The target is a four-helix bundle protein from Pseudomonadota, and the sequence here may be just one domain of it. The site is a mostly helical surface where acidic side chains lie among hydrophobic ones, and the binder is a 123-residue nanobody. Nothing here comes from an experiment: all structures and effects on binding are computed.

Target sequence: MESYRSLLVWQKAVDFAVLIYQLTAAFPKHEVYGIVSQMQRAVVSIPSNIAEGKERQSDRDFARFLAIALGSLAELETQLLIAQRLGYLDEFDWQEATAQADEIGKMLRSLHKKLNNSN

Starting nanobody: EVQLVESGGGLVQPGGSLRLSCAASGFIFSIYYMSWVRQAPGKGLEWVATISFSGNVADYVDSVQGRFTISRDNAKKSLYLQMNSLRAEDTAVYYCARDKIGSPRRSIDLDKRGQGTLVTVSS

Co-folded model of the target and the binder:
């Protein structure tokens, strides 16, 4: 019965975190405490902030946490580009990760806009 | 437990079309890359196609590129293979498969596969 669990963007963000964990598992071992750790932290922050904001039960607070989630998404998108340029991601994985990031970003921006237009 | 059930195979003439389906159950379908592999009579397994989590990215073996289309419907927990312009060399048992986490792309070392559906292309 958790209200955030019914949000499609939260569900997709959880699945996206699973994808990032699977992709970063194939990165070089010397990155475990480097870019792997950073990417995994950033991607987990996205659904975490969506859930926390939804539980605050005010549109203003929810919008604020969605903005934080959008910031974490931007951080992760930057890290995905770095990983791609370092050769850690092939084209198939890069396209899937960026497609999911784009979809989540559109959903977060749309929801954030709706919350700012109400009240 | 994990089940993958293929359907849609049959006998078809060269140049014809078939659409294979795979019903998945017993696992969270939307967080696995999914593949089709095939085994021609007397031959080993050959990787055919892979599709990403979201269904937005697909990769194909060269011999089927442009003729086959892999797709998925995560809401229905289903994987599909549309096969057009079929040739005699496409004759095989086709298997729906769940990719193994961390495996190289185009690998036949897959986590789980179904029992297969026979496609026969013959004049």
């Amino acid at each position: 019965m958790e209200s955030y669990r019914s949000l499609l963007v939260w569900q997709k963000a959880v699945d996206f975190a699973v994808l990032i964990y699977q992709l970063t598992a194939a990165f070089p071992k010397h990155e475990v405490y480097g870019i792997v750790s950073q990417m995994q932290r950033a991607v987990v922050s996205i659904p975490s902030n969506i859930a926390e904001g939804k539980e605050r039960q005010s549109d203003r607070d929810f919008a604020r946490f969605l903005a934080i989630a959008l910031g974490s998404l931007a951080e992760l998108e930057t890290q995905l580009l770095i990983a791609q340029r370092l050769g850690y991601l092939d084209e198939f994985d890069w396209q899937e990760a960026t497609a999911q990031a784009d979809e989540i970003g559109k959903m977060l921006r749309s929801l954030h806009k709706k919350l700012n237009n109400s009240n | 437990e994990v089940q993958l059930v293929e359907s849609g195979g049959g006998l078809v003439q060269p140049g014809g079309s078939l659409r294979l389906s795979c019903a998945a159950s017993g696992f969270i379908f939307s967080i696995y890359y999914m593949s089709w592999v095939r085994q021609a009579p007397g031959k080993g397994l050959e990787w055919v196609a892979t599709i990403s989590f979201s269904g937005n990215v697909a990769d194909y073996v060269d011999s089927v590129q442009g003729r086959f289309t892999i797709s998925r419907d995560n809401a229905k927990k289903s994987l599909y293979l549309q096969m057009n312009s079929l040739r005699a060399e496409d004759t095989a048992v086709y298997y729906c498969a769940r990719d193994k986490i961390g495996s190289p792309r185009r690998s036949i070392d897959l986590d789980k596969r179904g029992q297969g559906t026979l496609v026969t292309v013959s004049s």

Residues are numbered sequentially along each chain, without an antibody scheme. At the start, the binder's CDR1 reaches from target D15 to D93, CDR2 covers F92 and E96, and CDR3 meets Q22, D90 and D93.

## Variant 1: I101P

Binder I101, in CDR3, rests against target Q22. With I101P, the nanobody is a stronger predicted hit than the starting design, and the change is kept. Proline holds the same contact, so the gain may come from a stiffer loop.

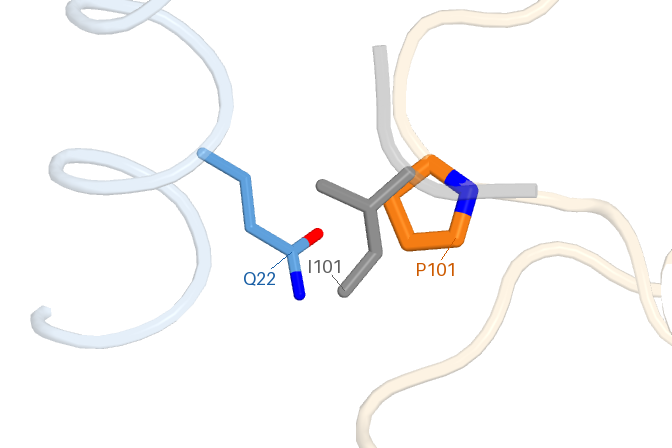
I101P beside target Q22, with the old side chain in gray, the new one in orange and the target in blue. In every panel, a dashed line is a polar contact in that particular model; some don't hold up in repeat predictions, and the text doesn't count them.

## Variant 2: S54R

Binder S54, in CDR2, hydrogen-bonds to target E96 through both backbone and side chain. The S54R variant is predicted to bind more weakly than the best design so far and is dropped. Arginine reaches target A99 and Q100 and forms a salt bridge with E103, but keeps only the backbone bond to E96. Binder S30 also loses its bond to target D15. The new contacts apparently do not repay these losses.

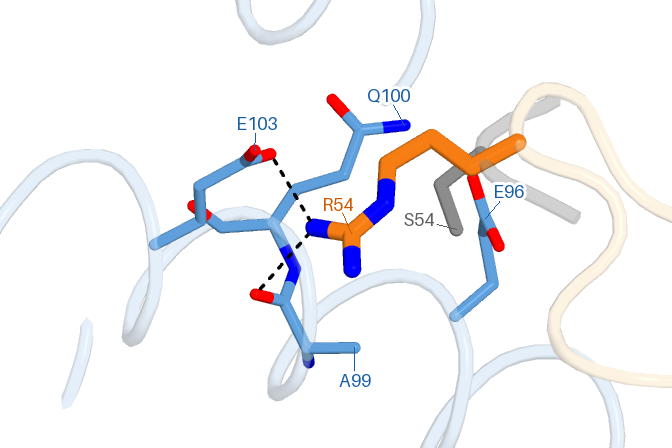
S54R with target E96, A99, Q100 and E103.

## Variant 3: S30R and A58T

Binder S30, in CDR1, hydrogen-bonds to target D15, while A58, in CDR2, grazes F92. Modelled binding after both changes is better than that of the best design so far, and both carry forward. R30 lies against D15 and forms a salt bridge with it, whereas T58 stays peripheral. The charge pair is a plausible explanation, but neither change is tested alone.

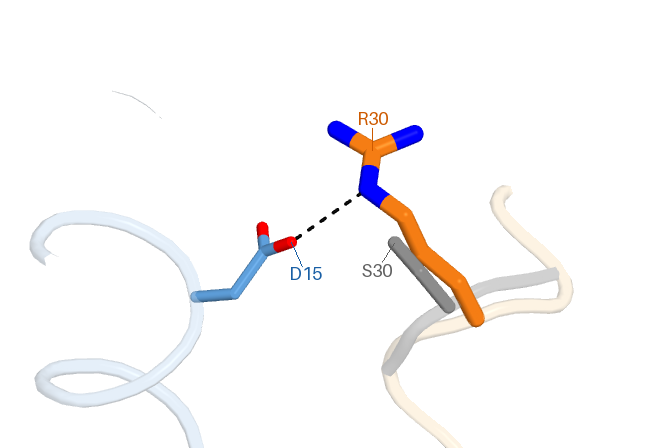
S30R with target D15.

## Variant 4: D59F and G102Q

Binder D59, in CDR2, contacts target F92, and G102, in CDR3, skims Q22 and A26. Together, D59F and G102Q make for a far worse predicted binder and are discarded. F59 still meets F92, and Q102 makes only glancing contacts. The pose shifts, however, and binder R105 loses target F92 and its salt bridges to D90 and D93, which probably outweighs the packing gained elsewhere.

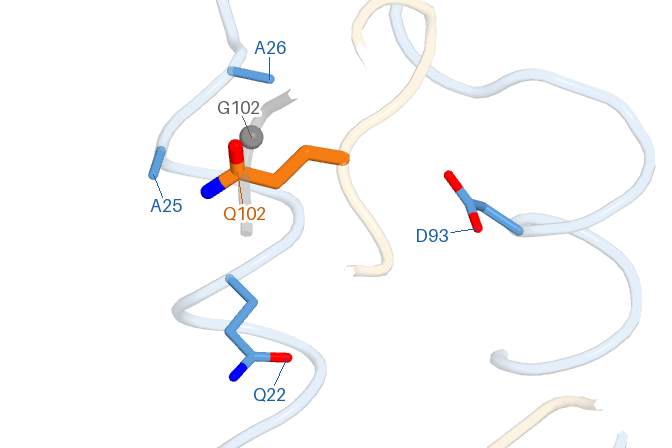
G102Q with target Q22, A25, A26 and D93.

## Variant 5: D59Y and R105K

Binder D59 and R105 both touch target F92, and R105, in CDR3, also pairs with D90 and D93. Built into the best design so far, D59Y and R105K greatly loosen predicted binding, so neither stays. The new residues keep the same partners, and CDR3 even adds contacts with target L19, L23 and D93. The contacts do not explain the loss, and either change could be responsible.

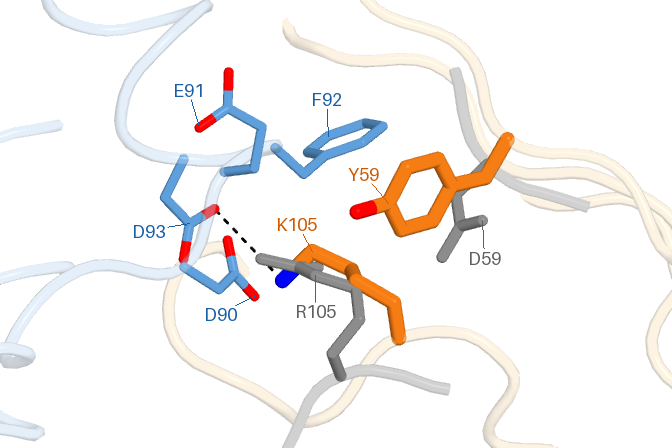
R105K and D59Y with target D90, E91, F92 and D93.

## Variant 6: I31M and Y33Q

In CDR1, binder I31 sits against target D15 and V18, with a backbone hydrogen bond to Q22. Binder Y33 spans target L19 and F92 and bonds to D93. The nanobody with I31M and Y33Q is a weaker computed hit than the best design so far and is set aside. M31 loses the Q22 bond, Q33 loses L19, and binder P101 leaves Q22. Thinner coverage of that target helix may account for the decline.

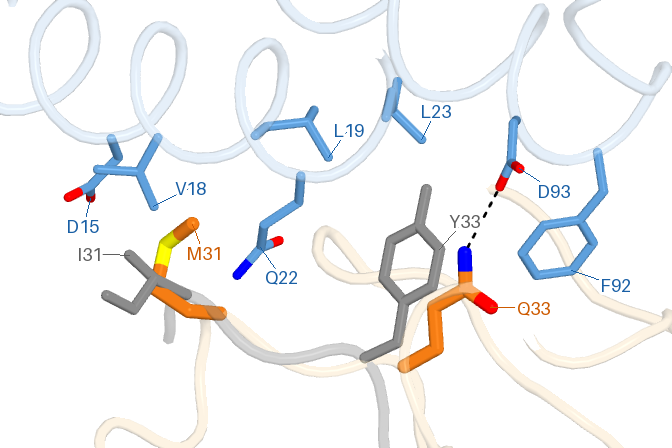
I31M and Y33Q with target residues including D15, V18, L19, Q22, F92 and D93.

## Variant 7: N56S

Binder N56, in CDR2, has no lasting contact with the target. The N56S variant is expected to bind about as strongly as the best design so far, which keeps its asparagine. Serine adds a hydrogen bond to target E96, perhaps worth little because binder S52 and S54 already engage that residue.

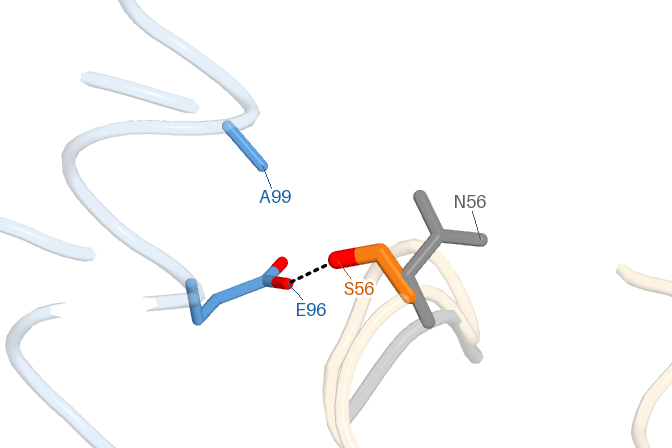
N56S with target E96 and A99.

## Variant 8: Y33L and G102W

Binder Y33 touches target L19 and F92 and bonds to D93, while G102 only brushes Q22 and A26. In the model, Y33L with G102W makes for a much worse binder, and the pair is dropped. L33 retains only F92, and W102 settles against target A25. Leucine lacks tyrosine's reach and hydroxyl, and tryptophan may strain CDR3, but their effects cannot be separated.

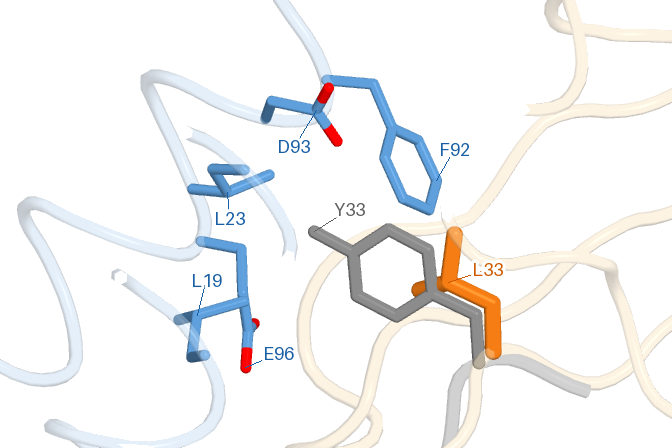
Y33L with target L19, L23, F92, D93 and E96.

## Variant 9: R30Y

Binder R30 lies against target D15 in a salt bridge. Introducing R30Y into the best design so far loosens predicted binding, so arginine stays. Tyrosine still touches D15 but cannot pair with its charge, and binder I31 loses its own D15 contact. This suggests that charge matters more than bulk at position 30.

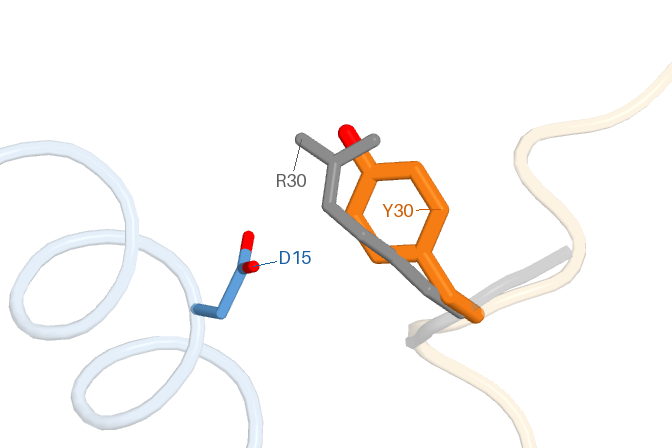
R30Y with target D15.

## Variant 10: I51W

Binder I51, in CDR2, hardly meets target F92. With I51W, the nanobody is a far weaker predicted hit than the best design so far, and the change is rejected. The model cannot place this variant reliably, leaving no contacts to interpret. This position usually faces the nanobody core, where tryptophan could distort the support for CDR2.

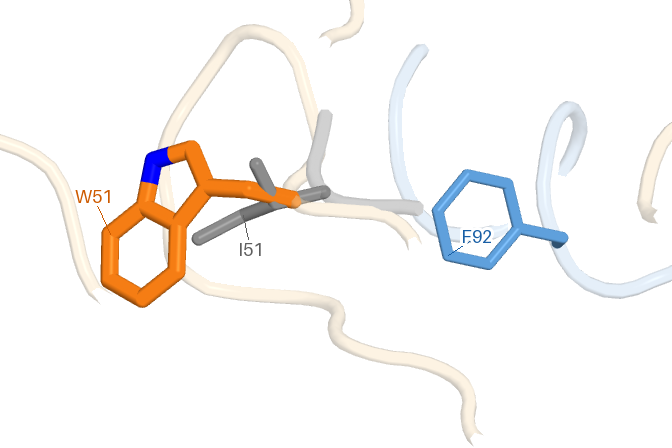
I51W with target F92.

## Variant 11: G102L

Binder G102, at the fringe of target Q22 and A26, now changes alone. The G102L variant is computed to bind far more weakly than the best design so far, and glycine remains. Leucine only grazes target D93, while binder R105 loses D90, F92 and D93, as in variant 4. Variants carrying glutamine, tryptophan or leucine here all fare badly, suggesting that the loop needs glycine's small size or backbone freedom.

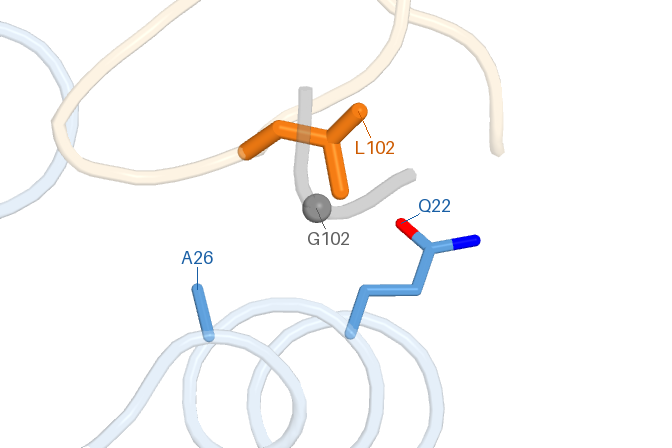
G102L with target Q22 and A26.

## Variant 12: S52F

Binder S52, in CDR2, nestles against target F92 and E96 and hydrogen-bonds to the latter. Predicted binding after S52F is far worse than that of the best design so far, and serine is retained. The ring touches both residues but cannot make the bond, and binder Y33 loses F92. Crowding and the missing hydroxyl may both contribute.

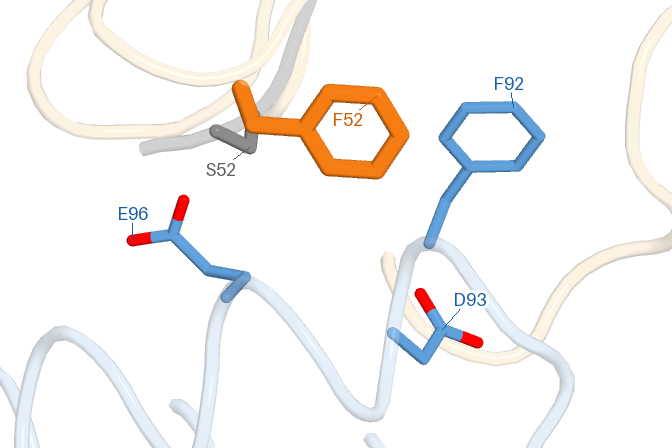
S52F with target F92, D93 and E96.

## Variant 13: S52V

Valine, much smaller than phenylalanine, replaces the same binder serine beside target F92 and E96. S52V also makes for a far worse predicted binder and is dropped. Valine touches both residues without the hydrogen bond, and binder V57 loses E96. Since even a modest side chain is costly, the hydroxyl probably matters as well as the size.

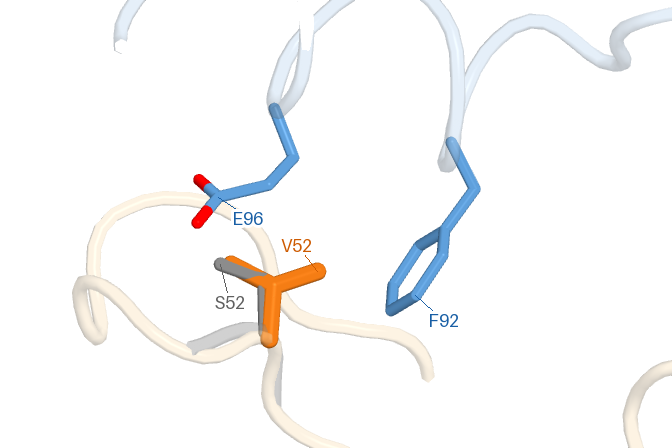
S52V with target F92 and E96.

## Variant 14: F53S

Binder F53, in CDR2, leans on target L19. Engineered into the best design so far, F53S tightens predicted binding and is kept. Serine hydrogen-bonds to target E96 and Q100. Around it, binder Y33 trades target L19 for E96, P101 takes up L19, and N56 reaches A99. A small polar residue seems to let CDR2 settle against the E96 helix while CDR3 covers the vacated leucine.

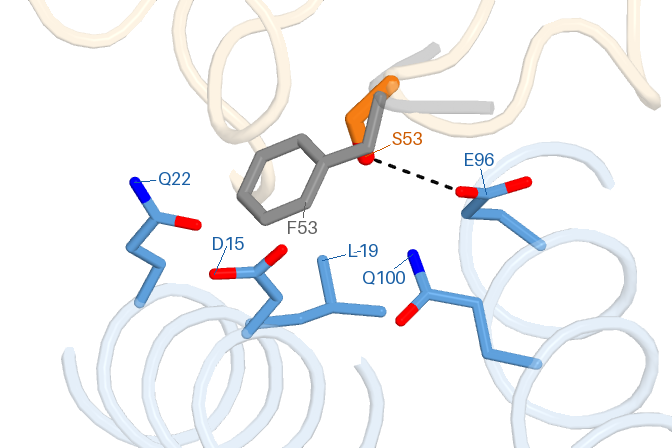
F53S with target D15, L19, Q22, E96 and Q100.

## Variant 15: S52R

With S53 now beside it, binder S52 still touches target F92 and bonds to E96. The S52R nanobody is a far weaker modelled hit than the best design so far and is discarded. No reliable binding pose emerges. Although arginine complements the nearby acids in charge, it is probably too large for this spot.

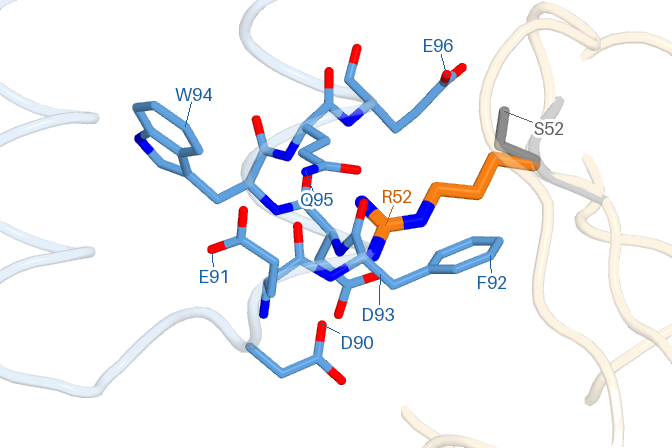
S52R laid onto the earlier design's pose, with target D90 through E96.

## Variant 16: V57W

Binder V57, in CDR2, lies across target F92, Q95 and E96. The V57W variant is predicted to bind much more weakly than the best design so far, so valine stays. Tryptophan keeps those partners, but binder T50, N56 and P101 lose target F92, A99 and L19, respectively. Its bulk may prop the surfaces apart.

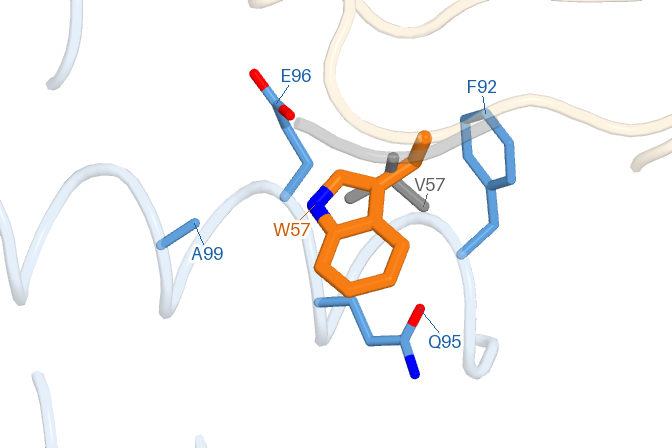
V57W with target F92, Q95, E96 and A99.

## The resulting design

The best design overall is variant 14, which carries S30R, F53S, A58T and I101P. It is predicted to bind far better than the starting nanobody, and its interface is modelled with confidence.

Final sequence: EVQLVESGGGLVQPGGSLRLSCAASGFIFRIYYMSWVRQAPGKGLEWVATISSSGNVTDYVDSVQGRFTISRDNAKKSLYLQMNSLRAEDTAVYYCARDKPGSPRRSIDLDKRGQGTLVTVSS

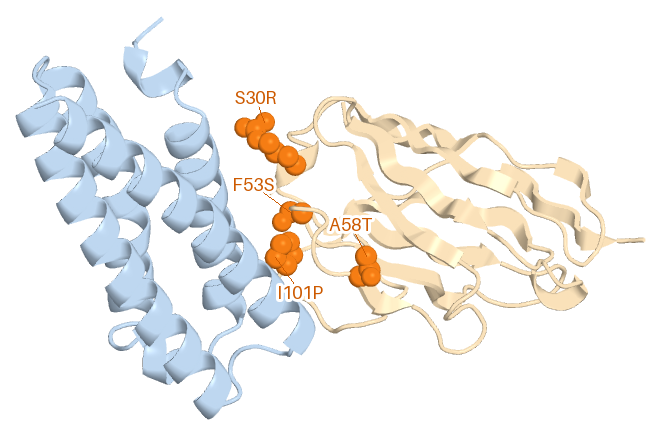
The whole final complex, with the target in pale blue, the binder in pale orange and the side chains that differ from the start as orange spheres.

## What this target wants

The predictions favor a binder centered on target F92 and E96. Binder Y33, T50, S52, V57, D59 and R105 surround F92, while serines at 52, 53 and 54 hydrogen-bond to E96. Small hydroxyl side chains suit those three positions, and a compact hydrophobic one suits 57.

At the edges, the predictions favor arginine at binder 30 facing target D15, and proline at binder 101 against target L19 and Q22, followed by glycine, whose backbone bonds to target D93. Binder I31, Y33, D59 and R105, the last paired with target D90, are sensible to retain, though each is changed only alongside another residue.

The predictions disfavor bulk at binder 51, 52, 57 and 102, and changes that remove the side-chain bonds from S52 or S54 to target E96. Extra contacts alone are a poor guide, since even a new salt bridge can accompany weaker predicted binding when existing bonds are lost.